Shaping a Minibinder Against a Redjacvirus Phage Protein

A phenylalanine stood out from one helix of the target, a phage protein from Redjacvirus, with small hydrophobic side chains beside it and charged ones on either flank. An 80-residue helical minibinder lay across this patch.

Target sequence: MSTKVEYQELRKVYQDKAVEKGRLMLGFIETISGDVSKYSQKMMADEMAMGFRENYVEHDKIGDQYAESIADLRKAQESMETAIFYIVKALHHGNAMDLLNLEAE

Starting binder sequence: MRTEKERELEELMEEFLDLVFEAKAEKEKGNPEKAEEVKRKAEEYYEKVREKQLEVLRETGDVDKVFLALFRLAKREMNR

Predicted starting complex, target first:
Amino acid sequence: MSTKVEYQELRKVYQDKAVEKGRLMLGFIETISGDVSKYSQKMMADEMAMGFRENYVEHDKIGDQYAESIADLRKAQESMETAIFYIVKALHHGNAMDLLNLEAE
Amino acid sequence: MRTEKERELEELMEEFLDLVFEAKAEKEKGNPEKAEEVKRKAEEYYEKVREKQLEVLRETGDVDKVFLALFRLAKREMNR
Repeated sequence: MSTKVEYQELRKVYQDKAVEKGRLMLGFIETISGDVSKYSQKMMADEMAMGFRENYVEHDKIGDQYAESIADLRKAQESMETAIFYIVKALHHGNAMDLLNLEAE
Repeated sequence: MRTEKERELEELMEEFLDLVFEAKAEKEKGNPEKAEEVKRKAEEYYEKVREKQLEVLRETGDVDKVFLALFRLAKREMNR
């Protein structure tokens, strides 16, 4: 097996691994986002149920913190998507030796 | 085990990615006519990938979020 063919096989392995690790990380971010939403809503509802003025202040504070957390988690998602894309892009940058084979497949 | 349509989708996507990156490489080498020719081919494969994705969605009821992210970002790259 030539070194060129060995390298092409390794690139396919890395691309598959990058996609799989991406699925795990995006799934993890989704899980965190869901839990942040669930517990923020529960805490806000608990404050409203108490019904004193300081509870309304705390409710609004929890809502603001929730919005900040979700915004950060969306940025994490976008960053991960971008990272996976550039890994895939790097694996598709043949050195000059690989360009001929990409069209055959 | 993947279905036949999922395999076909992955093959179309790989060809789409290859064409996108080839067009960018030809543009960087200073071959704008070749780059545009390859980009037109990439646009044809973009539509084939879209159509096959819909077939896969209809059969499986599911969409691979990593696949969609890569598809979106590659389309964006093609147009930069």

Nothing was measured in a laboratory: every structure and outcome here was computed. Each step altered the incumbent, the best design so far, and its changes were discarded unless they improved on it.

Step 1 made V66→S and L73→A in the binder's third helix. V66 had rested against target V19, G22 and R23, and L73 against target E81 and F85, the phenylalanine. The variant was predicted to bind worse. A73 kept its partners, but S66 only grazed the target and the binder shifted, probably because smaller side chains filled the interface less well.

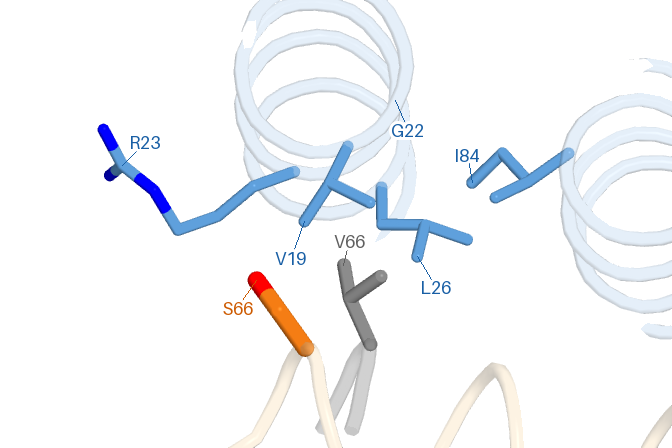
V66→S near target V19, G22 and R23, with the old side chain gray, the new one orange and target residues blue. Each close-up shows one of several predicted models, with close polar atoms joined by dashes; the text follows the consensus of the predictions, so the two can differ.

Step 2 paired V66→S with E77→F, also in the third helix, where E77 had lain against target F85 and formed a salt bridge with target K89. The result was a poorer predicted binder. It docked differently, with F77 against target E81, T82 and F85. The ring apparently could not make up for the lost valine packing and salt bridge.

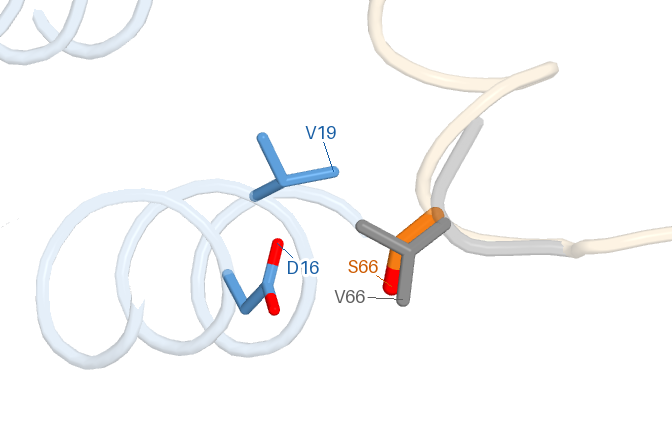
V66→S near target D16 and V19, with the old binder laid onto the new pose.

Step 3 combined L73→V, beside target F85, with E14→R in the first helix, where E14 had hydrogen-bonded to target Q15 and H92. This design was predicted to bind more weakly. It could not be placed reliably, so no contacts explained the decline.

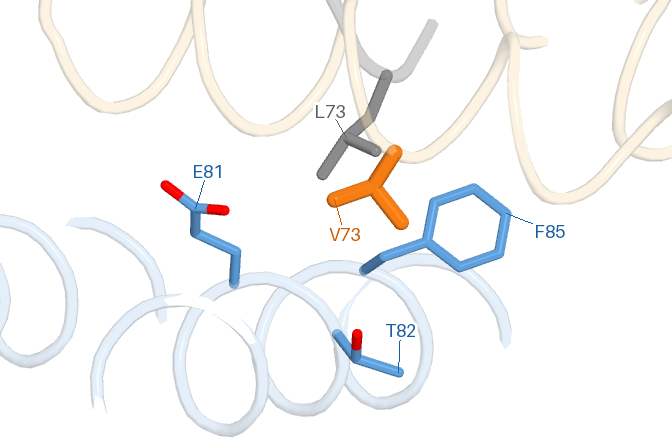
L73→V near target E81, T82 and F85.

Step 4 introduced D64→Q and A69→L. D64, in a loop, had formed a salt bridge with target R23, and A69, in the third helix, had sat against target E81. The variant was predicted to bind far worse, and its placement was uncertain. Lost charge pairing or crowding by leucine could have been responsible.

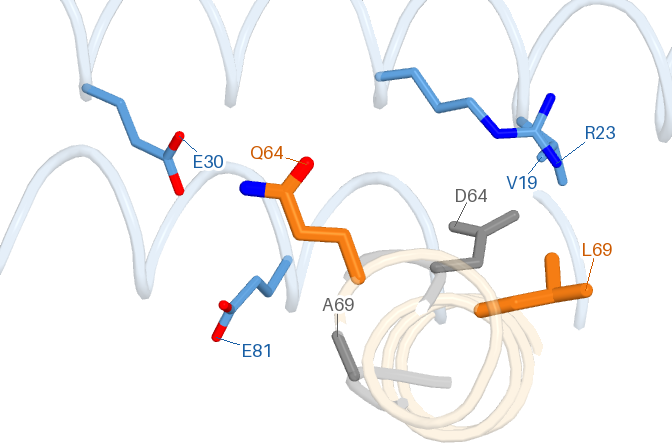
D64→Q and A69→L near target R23 and E81, with the variant laid onto the earlier pose.

Step 5 tried V66→L, facing target V19, G22 and R23, with R72→E in the third helix, where arginine had paired with target E81. The design was predicted to bind worse. L66 also reached target L26 and E81, but the binder shifted, its L70 left target V88, and E72 found no lasting partner. Extra bulk or repulsion between glutamates may have displaced the helix.

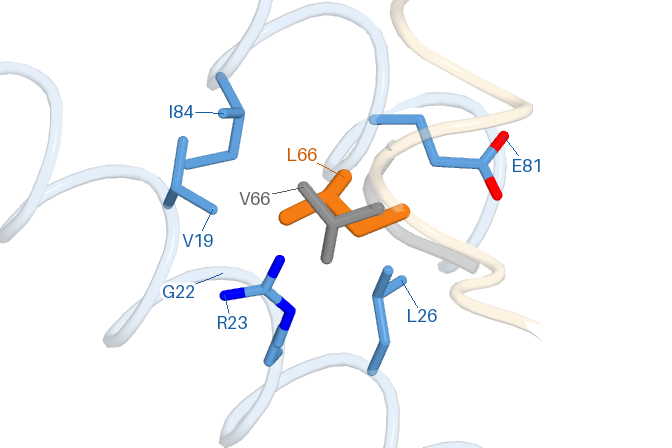
V66→L among target V19, G22, R23, L26 and E81.

Step 6 made K24→E in the first helix and R76→E in the third. Neither old residue had touched the target consistently. The variant was predicted to bind better and became the incumbent. E24 formed a salt bridge with target K89, while E76 stayed unengaged and binder L17 lost contact with target H92. The bridge was a plausible cause, although the changes were not tested separately.

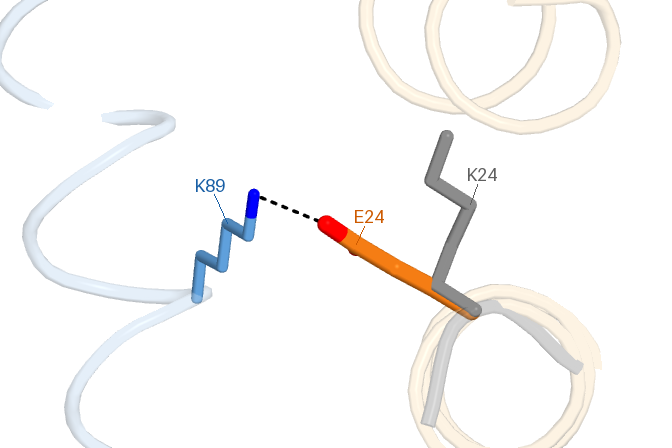
K24→E beside target K89.

Step 7 brought E14→A and F21→H to the first helix. E14 had bonded to target Q15 and H92, and F21 had leaned on target F85, K89 and H92. A much poorer predicted binder resulted. H21 kept those neighbors, whereas A14 only brushed target H92. The missing hydrogen bonds, a more polar residue at 21, or both may have been costly.

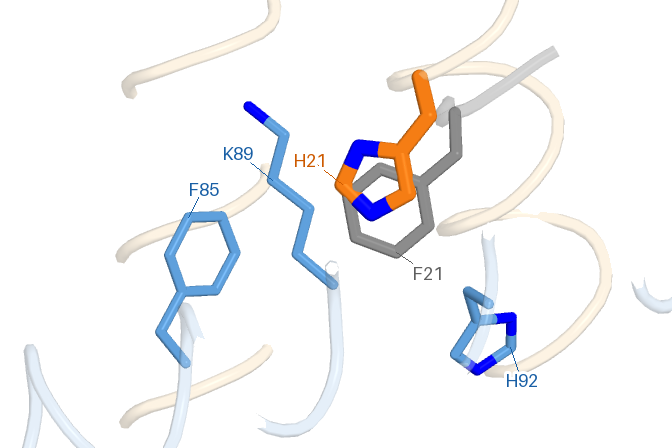
F21→H near target F85, K89 and H92.

Step 8 made L70→S and A74→V in the third helix. L70 had nestled among target I84, F85 and V88, while A74 had just reached F85. The design was predicted to bind much more weakly and had no dependable placement. Serine probably left the hydrophobic patch poorly covered, though valine may also have crowded it.

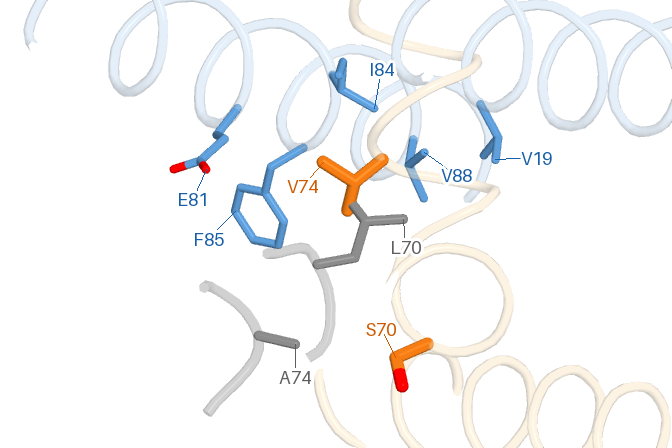
L70→S and A74→V near target I84, F85 and V88, with the variant laid onto the earlier pose.

Step 9 tested E14→K and E77→D, replacing the partner of target Q15 and H92 and that of target F85 and K89. The variant was predicted to bind about as well, and the incumbent stayed. K14 formed a salt bridge with target D16, and D77 preserved the glutamate's packing and bridge. Position 14 seemed able to trade polar partners, and 77 to accept a shorter acid.

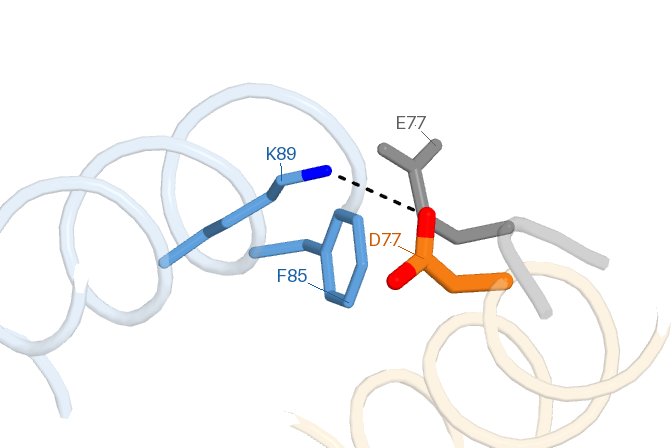
E77→D beside target F85 and K89.

Step 10 joined K29→A, at a first-helix residue that had skimmed target D98, to E77→P, opposite target K89. This design was predicted to bind far worse, with no reliable docking. Proline cannot form the salt bridge and tends to break helices, making it the likelier cause.

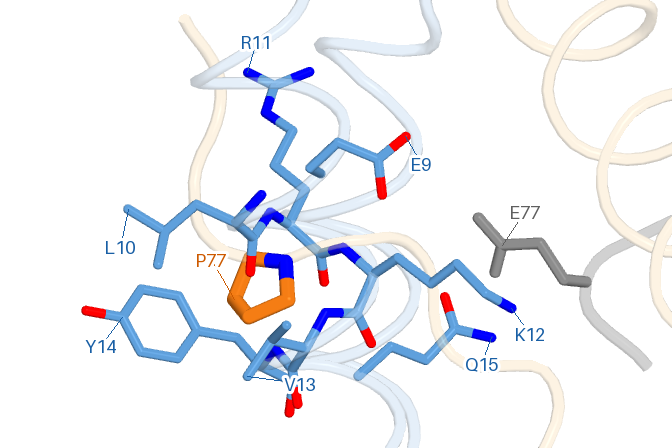
E77→P with target residues E9 through Q15, the variant laid onto the earlier pose.

Step 11 placed aromatic rings at two binder positions that had touched target F85, through L70→W and E77→F. The variant was a far poorer predicted binder. Its position was unresolved, but tryptophan may have been too large for the leucine's space, and phenylalanine could not pair with the charge of target K89.

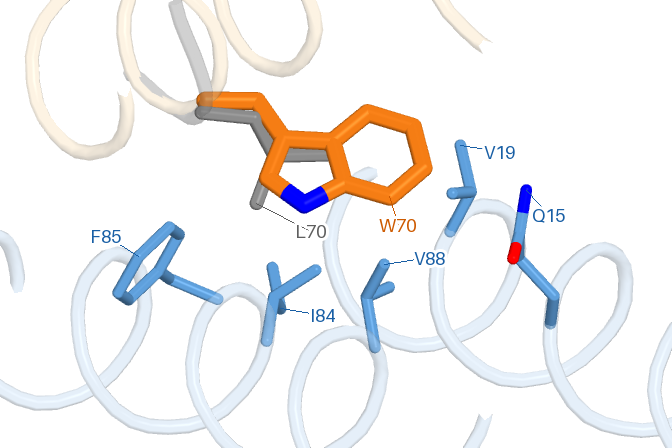
L70→W near target V19, I84, F85 and V88.

Step 12 made F67→Y and M78→L at third-helix positions without lasting target contacts. Predicted to bind more tightly, this design became the incumbent. Y67 lightly touched target Q15, V19 and R23, while L78 remained unengaged. Binder L17 regained target H92, and binder D18 settled against target N95 and A96. The pair may have subtly improved how the helices were seated.

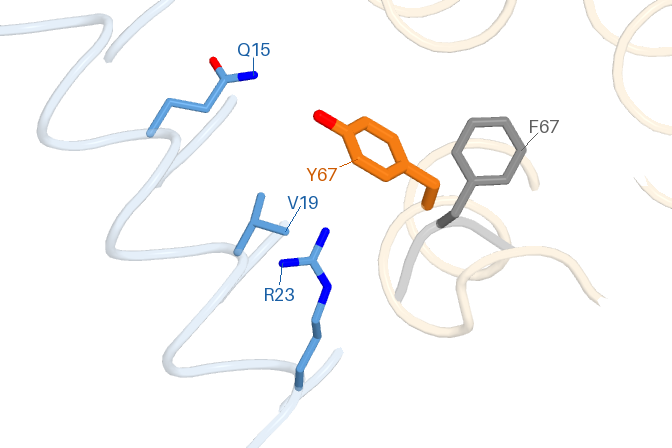
F67→Y near target Q15, V19 and R23.

Step 13 combined F21→V, against target F85, K89 and H92, with V63→L, at a loop position lacking a steady partner. The result was a better predicted binder, and both changes were kept. V21 left target F85, retained K89 and H92, and gained H93; L63 still had no partner. A compact nonpolar residue may have suited 21, though an indirect effect of the loop remained possible.

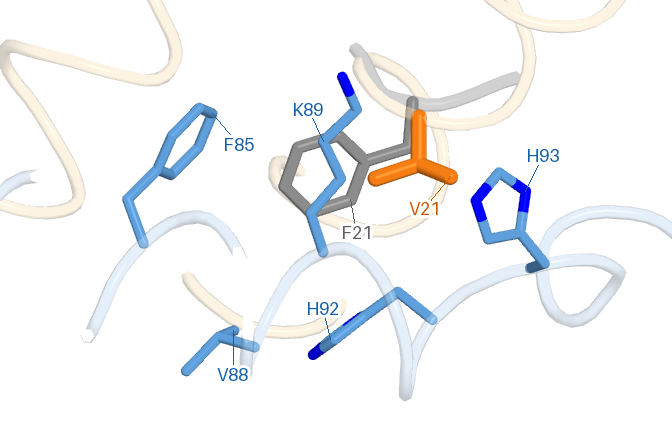
F21→V near target F85, K89, H92 and H93.

Step 14 tried L17→V and R72→E. L17, in the first helix, had rested on target H92, and R72 had bridged to target E81. The variant was predicted to bind much worse. V17 still met the histidine, but the bridge vanished and binder R2 approached the like-charged target R23. As in step 5, suspicion fell on the charge reversal, which neither step isolated.

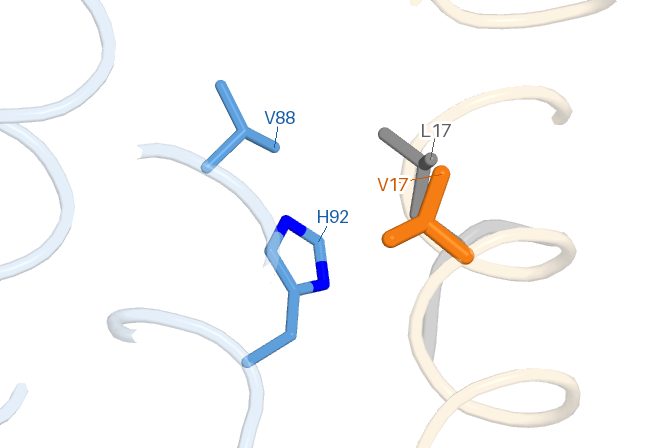
L17→V beside target V88 and H92.

Step 15 introduced D18→Q and V66→H. D18, in the first helix, had hydrogen-bonded to target H92 and N95, and V66 had covered target V19, G22 and R23. The design was predicted to bind far more weakly and could not be placed with confidence. Histidine perhaps fitted the valine's niche badly, and glutamine may have disturbed the hydrogen bonds.

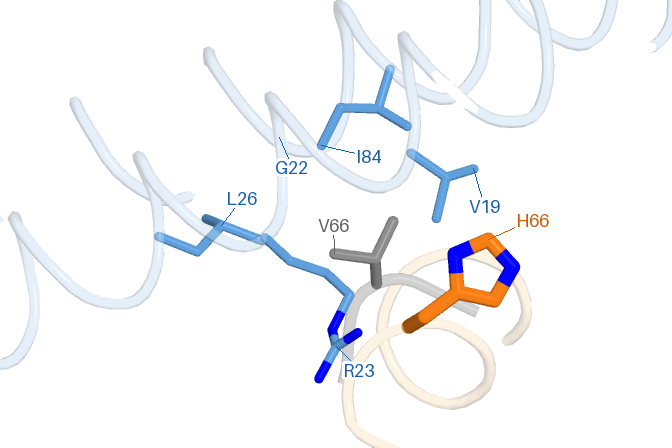
V66→H near target V19, G22 and R23.

Step 16 made K65→R and E77→R in the third helix. K65 had lain along target L26 and paired with target E30, while E77 had paired with target K89. This gave a much poorer predicted binder. Neither arginine held a contact, the binder shifted, and its D18 lost the bond to target N95. Repulsion between R77 and the target lysine was a likely contributor.

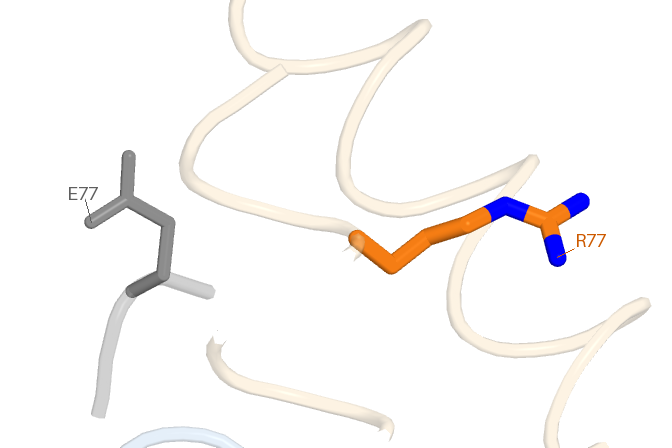
E77→R, with the old binder laid onto the new pose and no target residue close enough to draw.

Step 17 combined D64→Y, at the partner of target R23, with L73→H, against target E81 and F85. The variant was predicted to bind far worse. No trustworthy arrangement emerged, but removing a salt bridge while making a packing residue polar could explain the decline.

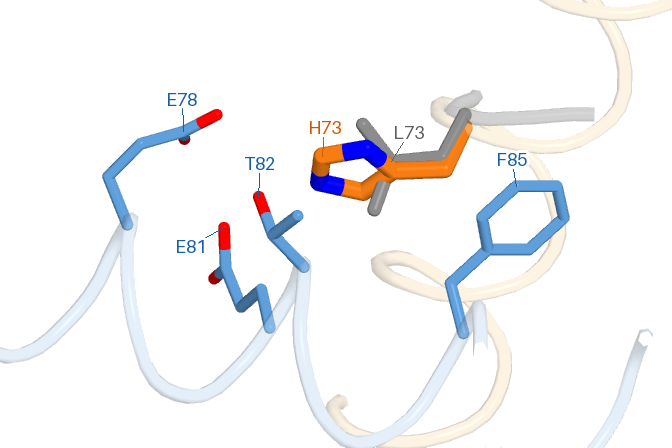
L73→H near target E78, E81, T82 and F85.

The best design overall came from step 13 and carried F21→V, K24→E, V63→L, F67→Y, R76→E and M78→L. It was predicted to bind far better than the starting design, with a confidently modelled interface.

Final binder sequence: MRTEKERELEELMEEFLDLVVEAEAEKEKGNPEKAEEVKRKAEEYYEKVREKQLEVLRETGDLDKVYLALFRLAKEELNR

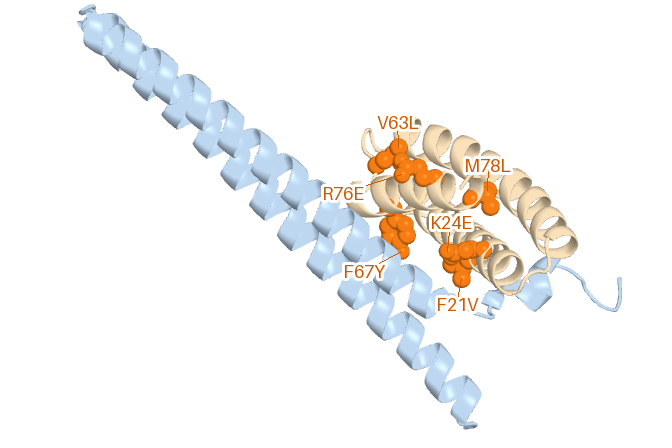
The final complex, with the target pale blue, the binder pale orange and side chains that differ from the start as orange spheres.

The predictions favored a center of medium-sized nonpolar side chains: binder V66 against target V19, G22 and R23, L70 against target I84, F85 and V88, and L73 against target E81 and F85. Around it they favored complementary charges, with acids at binder 24 and 77 for target K89, an acid at 64 for target R23, lysine at 65 for target E30 and arginine at 72 for target E81. In the best design, binder E14 and D18 hydrogen-bonded to target H92, binder L17 and V21 packed around it, and binder Y67 rested on target V19.

Because changes came in pairs, each single preference remained an inference. The designs predicted to bind worse suggested avoiding tiny, polar or bulkier replacements in the nonpolar center, a large residue at binder 69, proline in the third helix, and the removal or reversal of charge at binder 64, 72 and 77.